Nanobody substitutions against a sigma factor-like helix-turn-helix protein

A small helical protein poses an awkward chemical problem: charged and hydrophobic side chains lie close together on its surface, and a binder has to pay for stripping water from any polar group it covers. The target here is a sigma factor-like helix-turn-helix DNA-binding protein from Actinomycetes, possibly just one domain of it, and the binder is a 119-residue nanobody. All structures and binding outcomes below are computed, not measured.

Target sequence: MEAHHDSNPLDRVHINDVLERLSTPHREVLTLRAWGLNEEEMAETLHLPVGTVRSRLHRARRCFQEAWYPSAA

Starting nanobody: QVQLVESGGGLVQAGGSLRLSCAASGIISSSYAMGWYRQAPGKERELVAGINLGTGLTYYADSVKGRFTISRDNAKNTVYLQMNSLKPEDTAVYYCAAKNVYRDGFAYWGQGTQVTVSS

A model of the two together, with the target as the first chain:
């Protein structure tokens, strides 16, 4: 179980830097997922094909991971 | 940590209005999306409305579109749910939640406020 560090001042600064790297469309699909929408509900909400939602979610998660954990090796 | 406190619930006749408030006791960063959920007796908790404080994205369940409005107070750490044209089926405990958009399962929940709509 990962520790929760969201209230740490340094984590807040780091998160803001990560958010600047994510596009608005990526942040929107992650928001809808966090609220509990499924992919079909997200597609209806955003007026997008379900396939576009799926690929956008995948890219958004990867972009966040790359920005948050930049060295994987 | 963050505590969320709901207020504004109560008993109202059908067709009436209520305004719910969700006050946060800590900083809710742009990494969190605020939402109102409700749970009627014997039913699962359901999303009613949401607002992402960073992007401005809003969401409304079909059952409340045109009747409910979610908003924020920029001067306060508070989110509101204006509920108009209330119906008996809106009767539920309403919960405010702050859900982390990047870390699955990281959420803060309020304790809930009862809304009862009589016919």

Numbering runs sequentially along each chain and follows no antibody scheme. Substitutions are always in the nanobody, and each variant is compared with the parent sequence, meaning the best design so far.

At the start, nanobody Ala33, Leu47, Leu57 and Tyr59 surround target Trp35, while Met34 and Tyr37 hydrogen-bond to it. CDR3 adds both hydrophobic contacts and salt bridges.

1. Asparagine 100 to arginine and tyrosine 102 to threonine, both in CDR3, give a variant that ranks far worse. Asn100 only grazes target Ala34, whereas Tyr102 lies against target Leu19, Leu22, Leu30 and Phe64. Threonine is probably too small to cover that patch, but the variant cannot be placed reliably, and the new charge may contribute too.

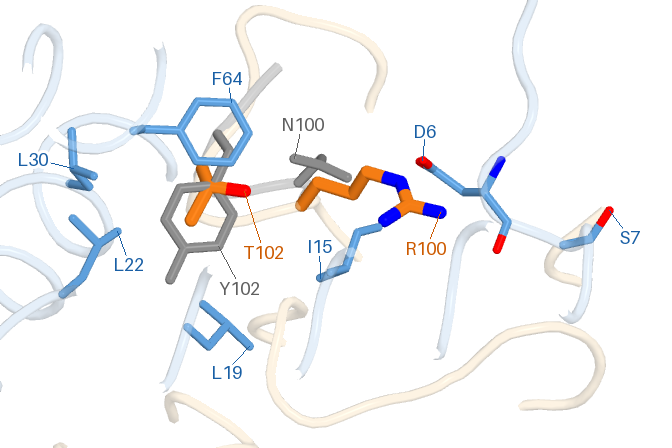
Tyrosine 102 to threonine and asparagine 100 to arginine, laid onto the parent pose near target Leu19, Leu30 and Phe64, with old side chains gray, new ones orange and target residues blue. In every panel, a dashed line is a polar contact in that particular model; a bond that most other predictions lack is treated as absent in the text.

2. With arginine 103 to phenylalanine and aspartate 104 to isoleucine in CDR3, predicted affinity rises. The salt bridges to target Asp6 and Arg33 disappear. Instead, Phe103 meets target Ile15, Phe64 and Trp68, and Ile104 rests on target Arg33 and Ala34. Burying nonpolar surface plausibly repays more than ion pairs that compete with water. Both substitutions enter the parent sequence.

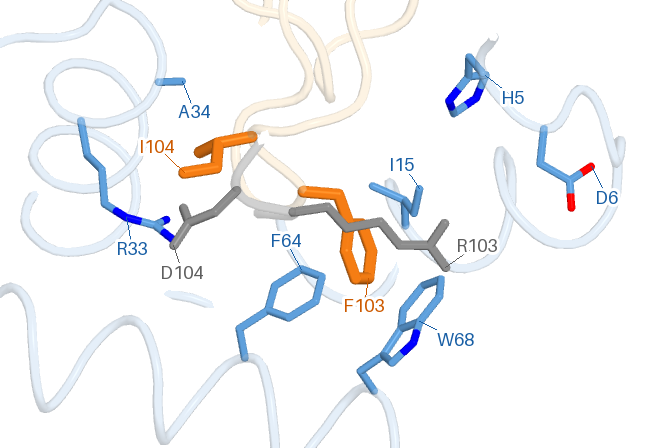
Arginine 103 to phenylalanine and aspartate 104 to isoleucine, with target Asp6, Ile15, Arg33, Phe64 and Trp68.

3. Combining leucine 57 to isoleucine in CDR2 with valine 101 to isoleucine and tyrosine 102 to histidine in CDR3 makes predicted affinity fall sharply. Ile57 keeps target Glu28 and Thr31 but loses Leu32 and Trp35. His102 retains only target Phe64, giving up Leu30, Arg61 and a hydrogen bond to Gln65. Ile101 gains contacts, but the whole pose moves, and the effects cannot be separated.

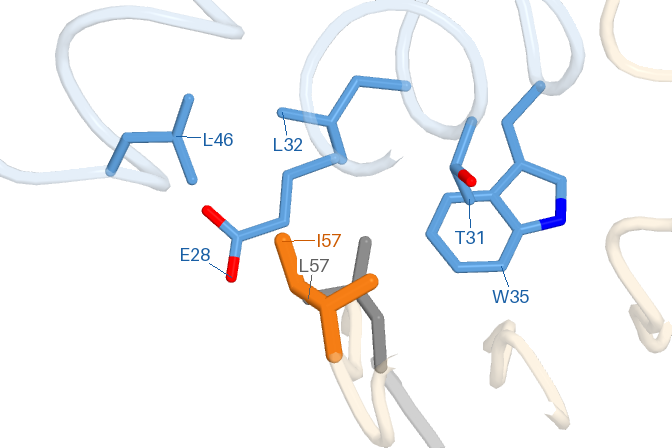
Leucine 57 to isoleucine, with target Glu28, Thr31, Leu32 and Trp35.

4. Leucine 57 to isoleucine, now paired with phenylalanine 103 to tyrosine, is predicted to bind much worse. Ile57 again misses target Trp35, this time along with Thr31. Tyr103 trades target Ile15, Phe64 and Trp68 for Leu10. Branching nearer the backbone may spoil the fit at 57, and a hydroxyl may suit the nonpolar patch poorly, but neither is tested alone.

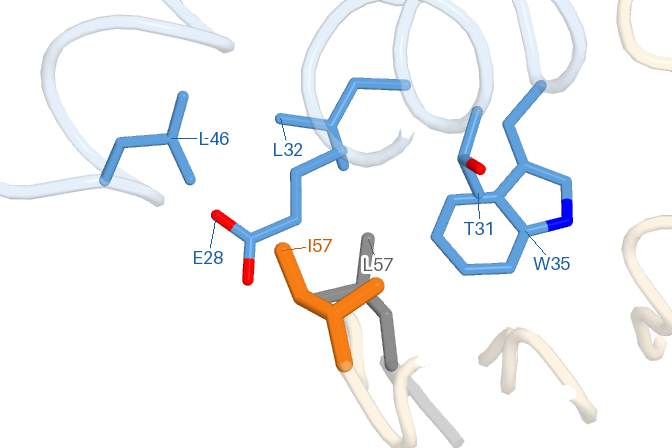
Leucine 57 to isoleucine, beside target Glu28, Thr31, Leu32 and Trp35.

5. Asparagine 100 to isoleucine ranks about the same. Both side chains merely brush target Ile15 and Ala34, and isoleucine also skims Leu10 and Arg12. Added hydrophobicity seems to achieve little without close packing, so Asn100 stays.

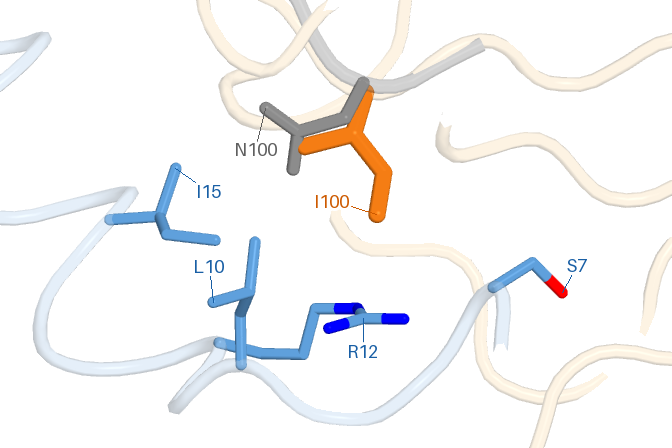
Asparagine 100 to isoleucine, near target Leu10, Arg12 and Ile15.

6. For tyrosine 102 to asparagine alone, predicted affinity falls steeply. Asparagine still touches target Phe64 but loses Leu30, Arg61 and the hydrogen bond to Gln65. A short polar amide probably leaves too much hydrophobic surface uncovered, which also fits the threonine and histidine variants.

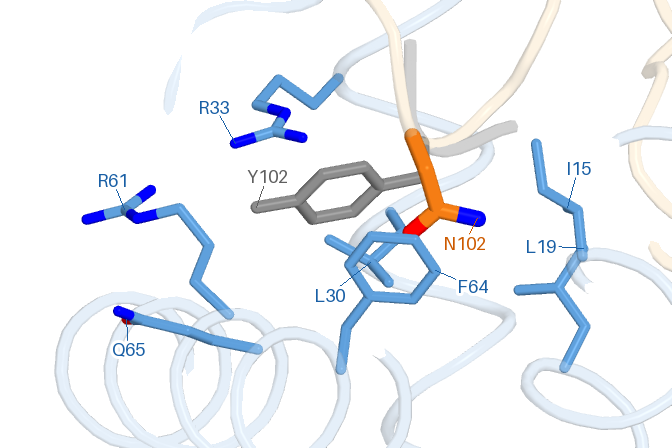
Tyrosine 102 to asparagine, with target Leu30, Arg61, Phe64 and Gln65.

7. Lysine 99 to valine in CDR3 leaves predicted affinity essentially unchanged. Valine turns a glancing contact with target Ala34 into real packing. Nearby, Tyr102 gains target Leu19 but loses Arg61 and Gln65, so the changes may cancel. The parent sequence keeps lysine.

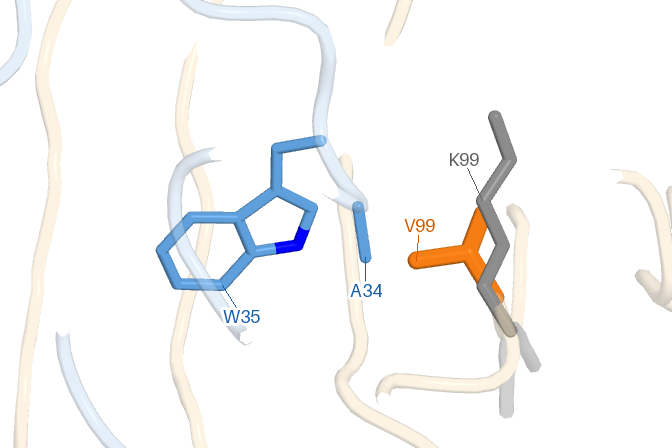
Lysine 99 to valine, beside target Ala34 and Trp35.

8. Tyrosine 32 to tryptophan in CDR1, together with tyrosine 59 to tryptophan in CDR2, ranks far worse. Position 32 has no stable target contact either way. Trp59 adds target Thr31 and Leu32 to its existing partners, Trp35 and Leu37, but the binder shifts. The hydrogen bonds from Met34 to target Trp35 and from Asn52 to target Thr31 break, suggesting that added bulk displaces a well-fitted arrangement.

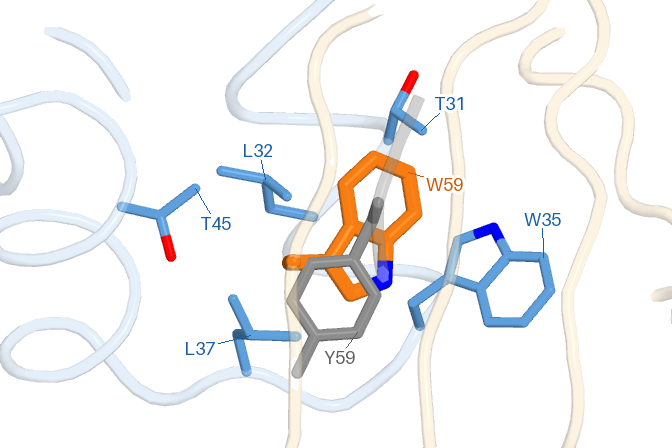
Tyrosine 59 to tryptophan, with target Thr31, Leu32, Trp35 and Leu37.

9. Methionine 34 to tyrosine in CDR1 is predicted to bind better. Both residues make the same backbone hydrogen bond to target Trp35, so the contacts do not explain the gain. This side chain usually points into the nanobody core and might influence how the loop sits. Tyr34 is carried forward.

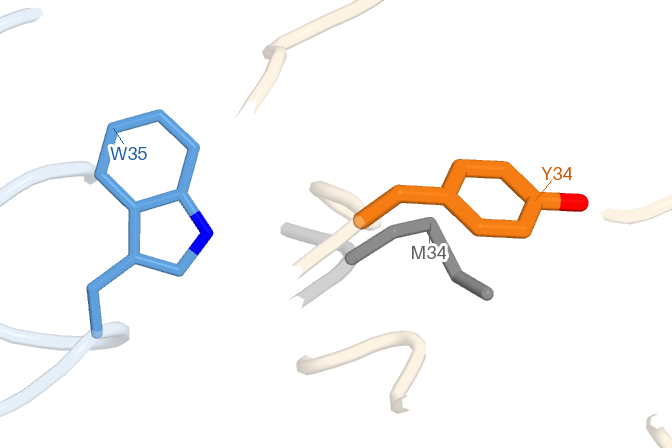
Methionine 34 to tyrosine, with target Trp35.

10. When alanine 33 to serine in CDR1 accompanies tyrosine 34 to methionine and phenylalanine 103 to arginine, the variant ranks far worse. In the parent sequence, Ala33 lies against target Trp35 and Phe103 against target Ile15, Phe64 and Trp68. Both positions become polar while the Tyr34 gain is undone. No dependable pose emerges, and no single substitution can be blamed.

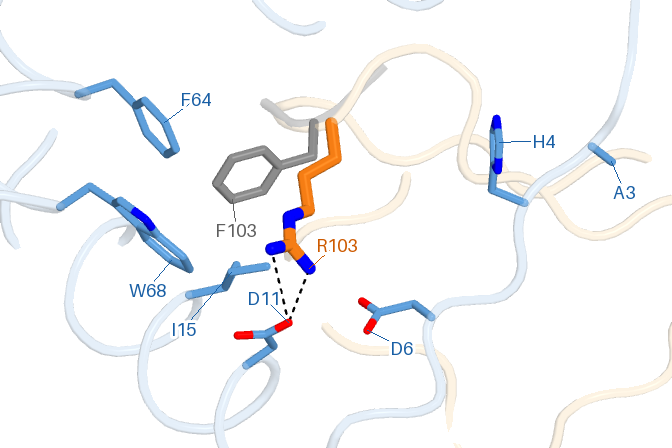
Phenylalanine 103 to arginine, with target Asp6, Ile15, Phe64 and Trp68.

11. Predicted affinity falls a long way with asparagine 52 to valine in CDR2. Valine touches target Glu28, Thr31 and Trp35 but cannot replace the amide's hydrogen bond to Thr31. Neighboring Leu57 also loses target Thr31 and Trp35. Asn52 appears to position this loop in a way that extra nonpolar contact cannot.

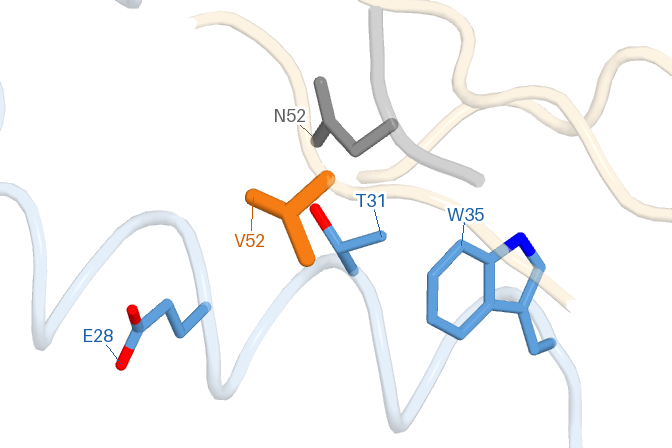
Asparagine 52 to valine, among target Glu28, Thr31 and Trp35.

12. Leucine 57 to aspartate plus tyrosine 102 to aspartate is predicted to bind far worse. Leu57 normally packs against target Glu28, Thr31, Leu32 and Trp35, and Tyr102 against target Leu30 and Phe64. Carboxylates would be costly to bury there, and Asp57 could repel target Glu28. This is inference, since the model finds no convincing placement.

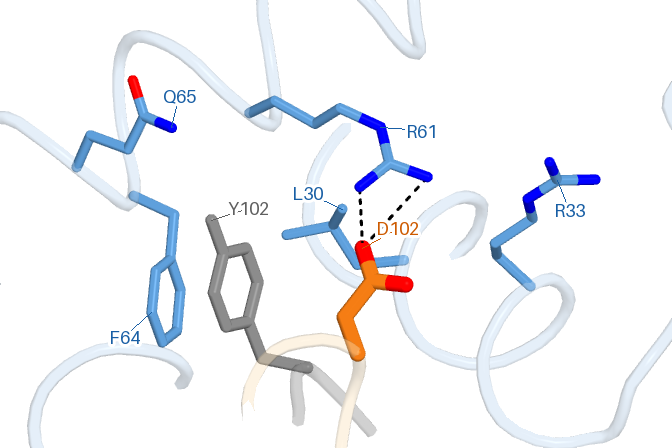
Tyrosine 102 to aspartate, with target Leu30, Arg33, Arg61, Phe64 and Gln65.

13. Isoleucine 51 to valine in CDR2 ranks level with the parent sequence. Either residue makes only marginal contact with target Trp35, so the missing methyl group probably matters little. Ile51 is retained.

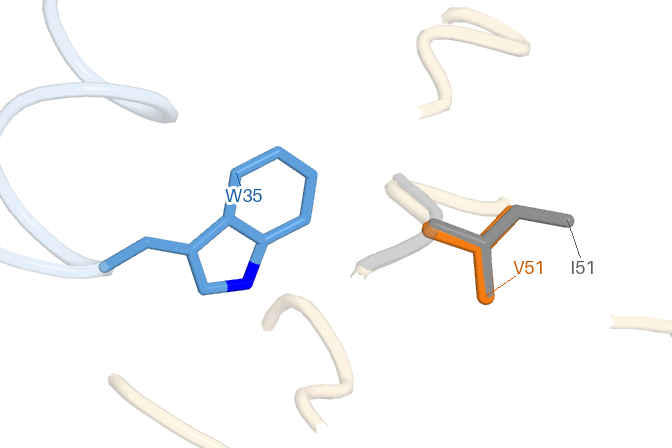
Isoleucine 51 to valine, near target Trp35.

14. Serine 31 to tryptophan in CDR1 and asparagine 52 to tryptophan together rank much worse. Trp31 extends from target Ile15 to Leu19 and Trp68, while Trp52 reaches target Arg27, Thr31 and Trp35. However, the hydrogen bond to target Thr31 is gone, as with valine, and Tyr102 loses its backbone hydrogen bond to target Arg33. The effect of Trp31 itself remains unknown.

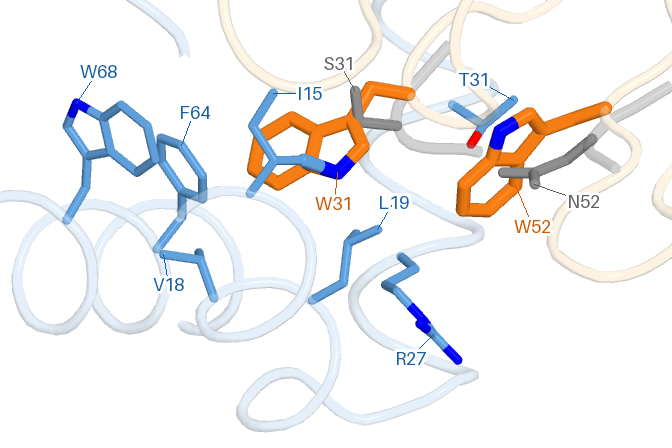
Serine 31 to tryptophan and asparagine 52 to tryptophan, with target Ile15, Leu19, Arg27, Thr31 and Trp68.

15. With serine 30 to proline in CDR1, lysine 99 to valine and tyrosine 102 to leucine, predicted affinity rises. Pro30 exchanges a hydrogen bond to target Asn16 for packing on Leu19, and Val99 settles against target Ala34 and Trp35. Leu102 gives up tyrosine's hydrogen bonds and its contacts with target Leu30 and Arg61, but covers Leu19 and Phe64. Position 102 thus seems to need hydrophobic bulk more than a ring or hydroxyl. Valine 99 alone was neutral in an earlier parent sequence, and the credit cannot be divided here. All three are kept.

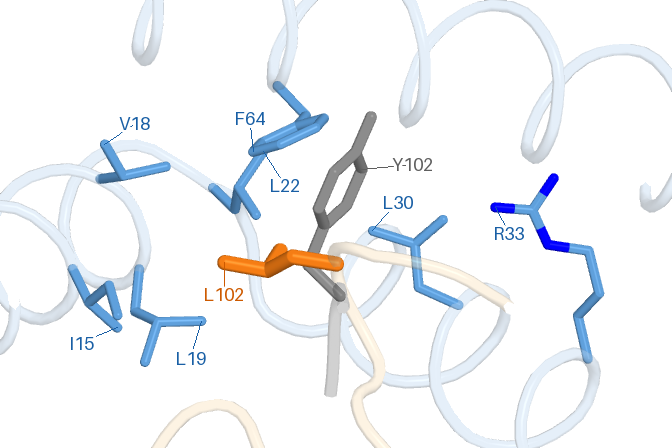
Tyrosine 102 to leucine, with target Leu19, Leu30, Arg33 and Phe64.

16. Glycine 50 to valine, at the start of CDR2, ranks worse. Valine presses on target Trp35, which glycine hardly touches, but Trp35 then loses its contacts with nanobody Leu57 and Tyr59 and its hydrogen bond with Tyr34. Glycine probably leaves room that the indole ring needs.

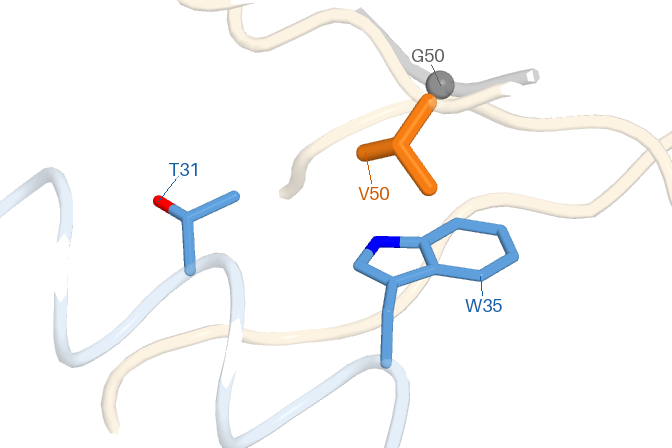
Glycine 50 to valine, beside target Thr31 and Trp35.

17. Phenylalanine 103 to arginine, on its own, is predicted to bind worse. Arginine forms salt bridges with target Asp6 and Asp11 and touches Ile15, but leaves Phe64 and Trp68. Pro30 also loses target Leu19. The comparison suggests that aromatic packing is worth more here than ion pairing, and Phe103 stays.

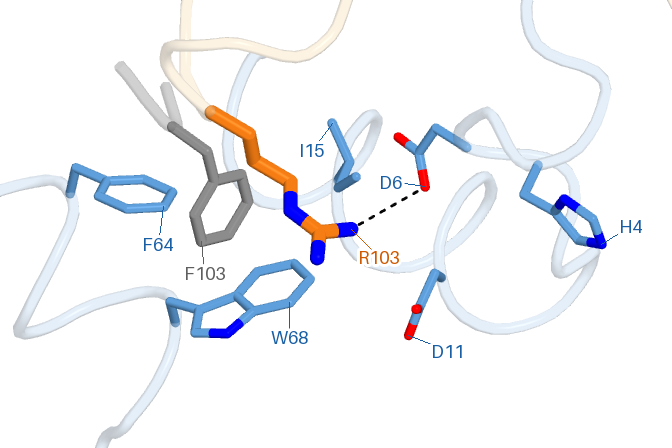
Phenylalanine 103 to arginine, with target Asp6, Asp11, Ile15, Phe64 and Trp68.

The best design overall is variant 15, which differs from the start by Pro30, Tyr34, Val99, Leu102, Phe103 and Ile104. It ranks far better than the starting nanobody, and its interface is modelled with confidence.

Final nanobody: QVQLVESGGGLVQAGGSLRLSCAASGIISPSYAYGWYRQAPGKERELVAGINLGTGLTYYADSVKGRFTISRDNAKNTVYLQMNSLKPEDTAVYYCAAVNVLFIGFAYWGQGTQVTVSS

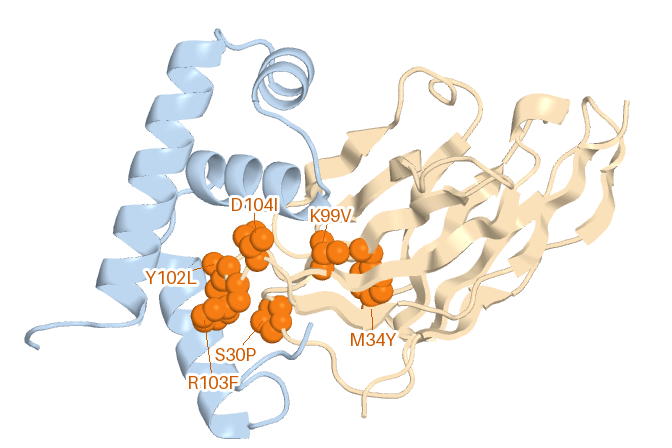
The final complex, with the target pale blue, the nanobody pale orange and side chains that differ from the start as orange spheres.

The predictions favor a binder that grips two regions. Around target Trp35, they favor keeping the existing pocket of Ala33, Tyr37, Leu47, Leu57 and Tyr59, with glycine at 50 to leave space and Asn52 to hydrogen-bond to target Thr31. Tyrosine is preferred to methionine at 34, for reasons the contacts leave open.

Across target Leu19, Phe64 and Trp68, they favor a sizeable hydrophobic residue at 102, leucine or tyrosine, and phenylalanine at 103. Val99, Val101 and Ile104 cover target Ala34 and its neighbors, and Pro30 meets target Leu19, though none has a demonstrated benefit alone.

The predictions argue against small polar residues at 102, arginine at 103, crowding target Trp35 and sacrificing the Asn52 hydrogen bond for more contact. Replacing Leu57 also looks risky, although it is only tried in combinations.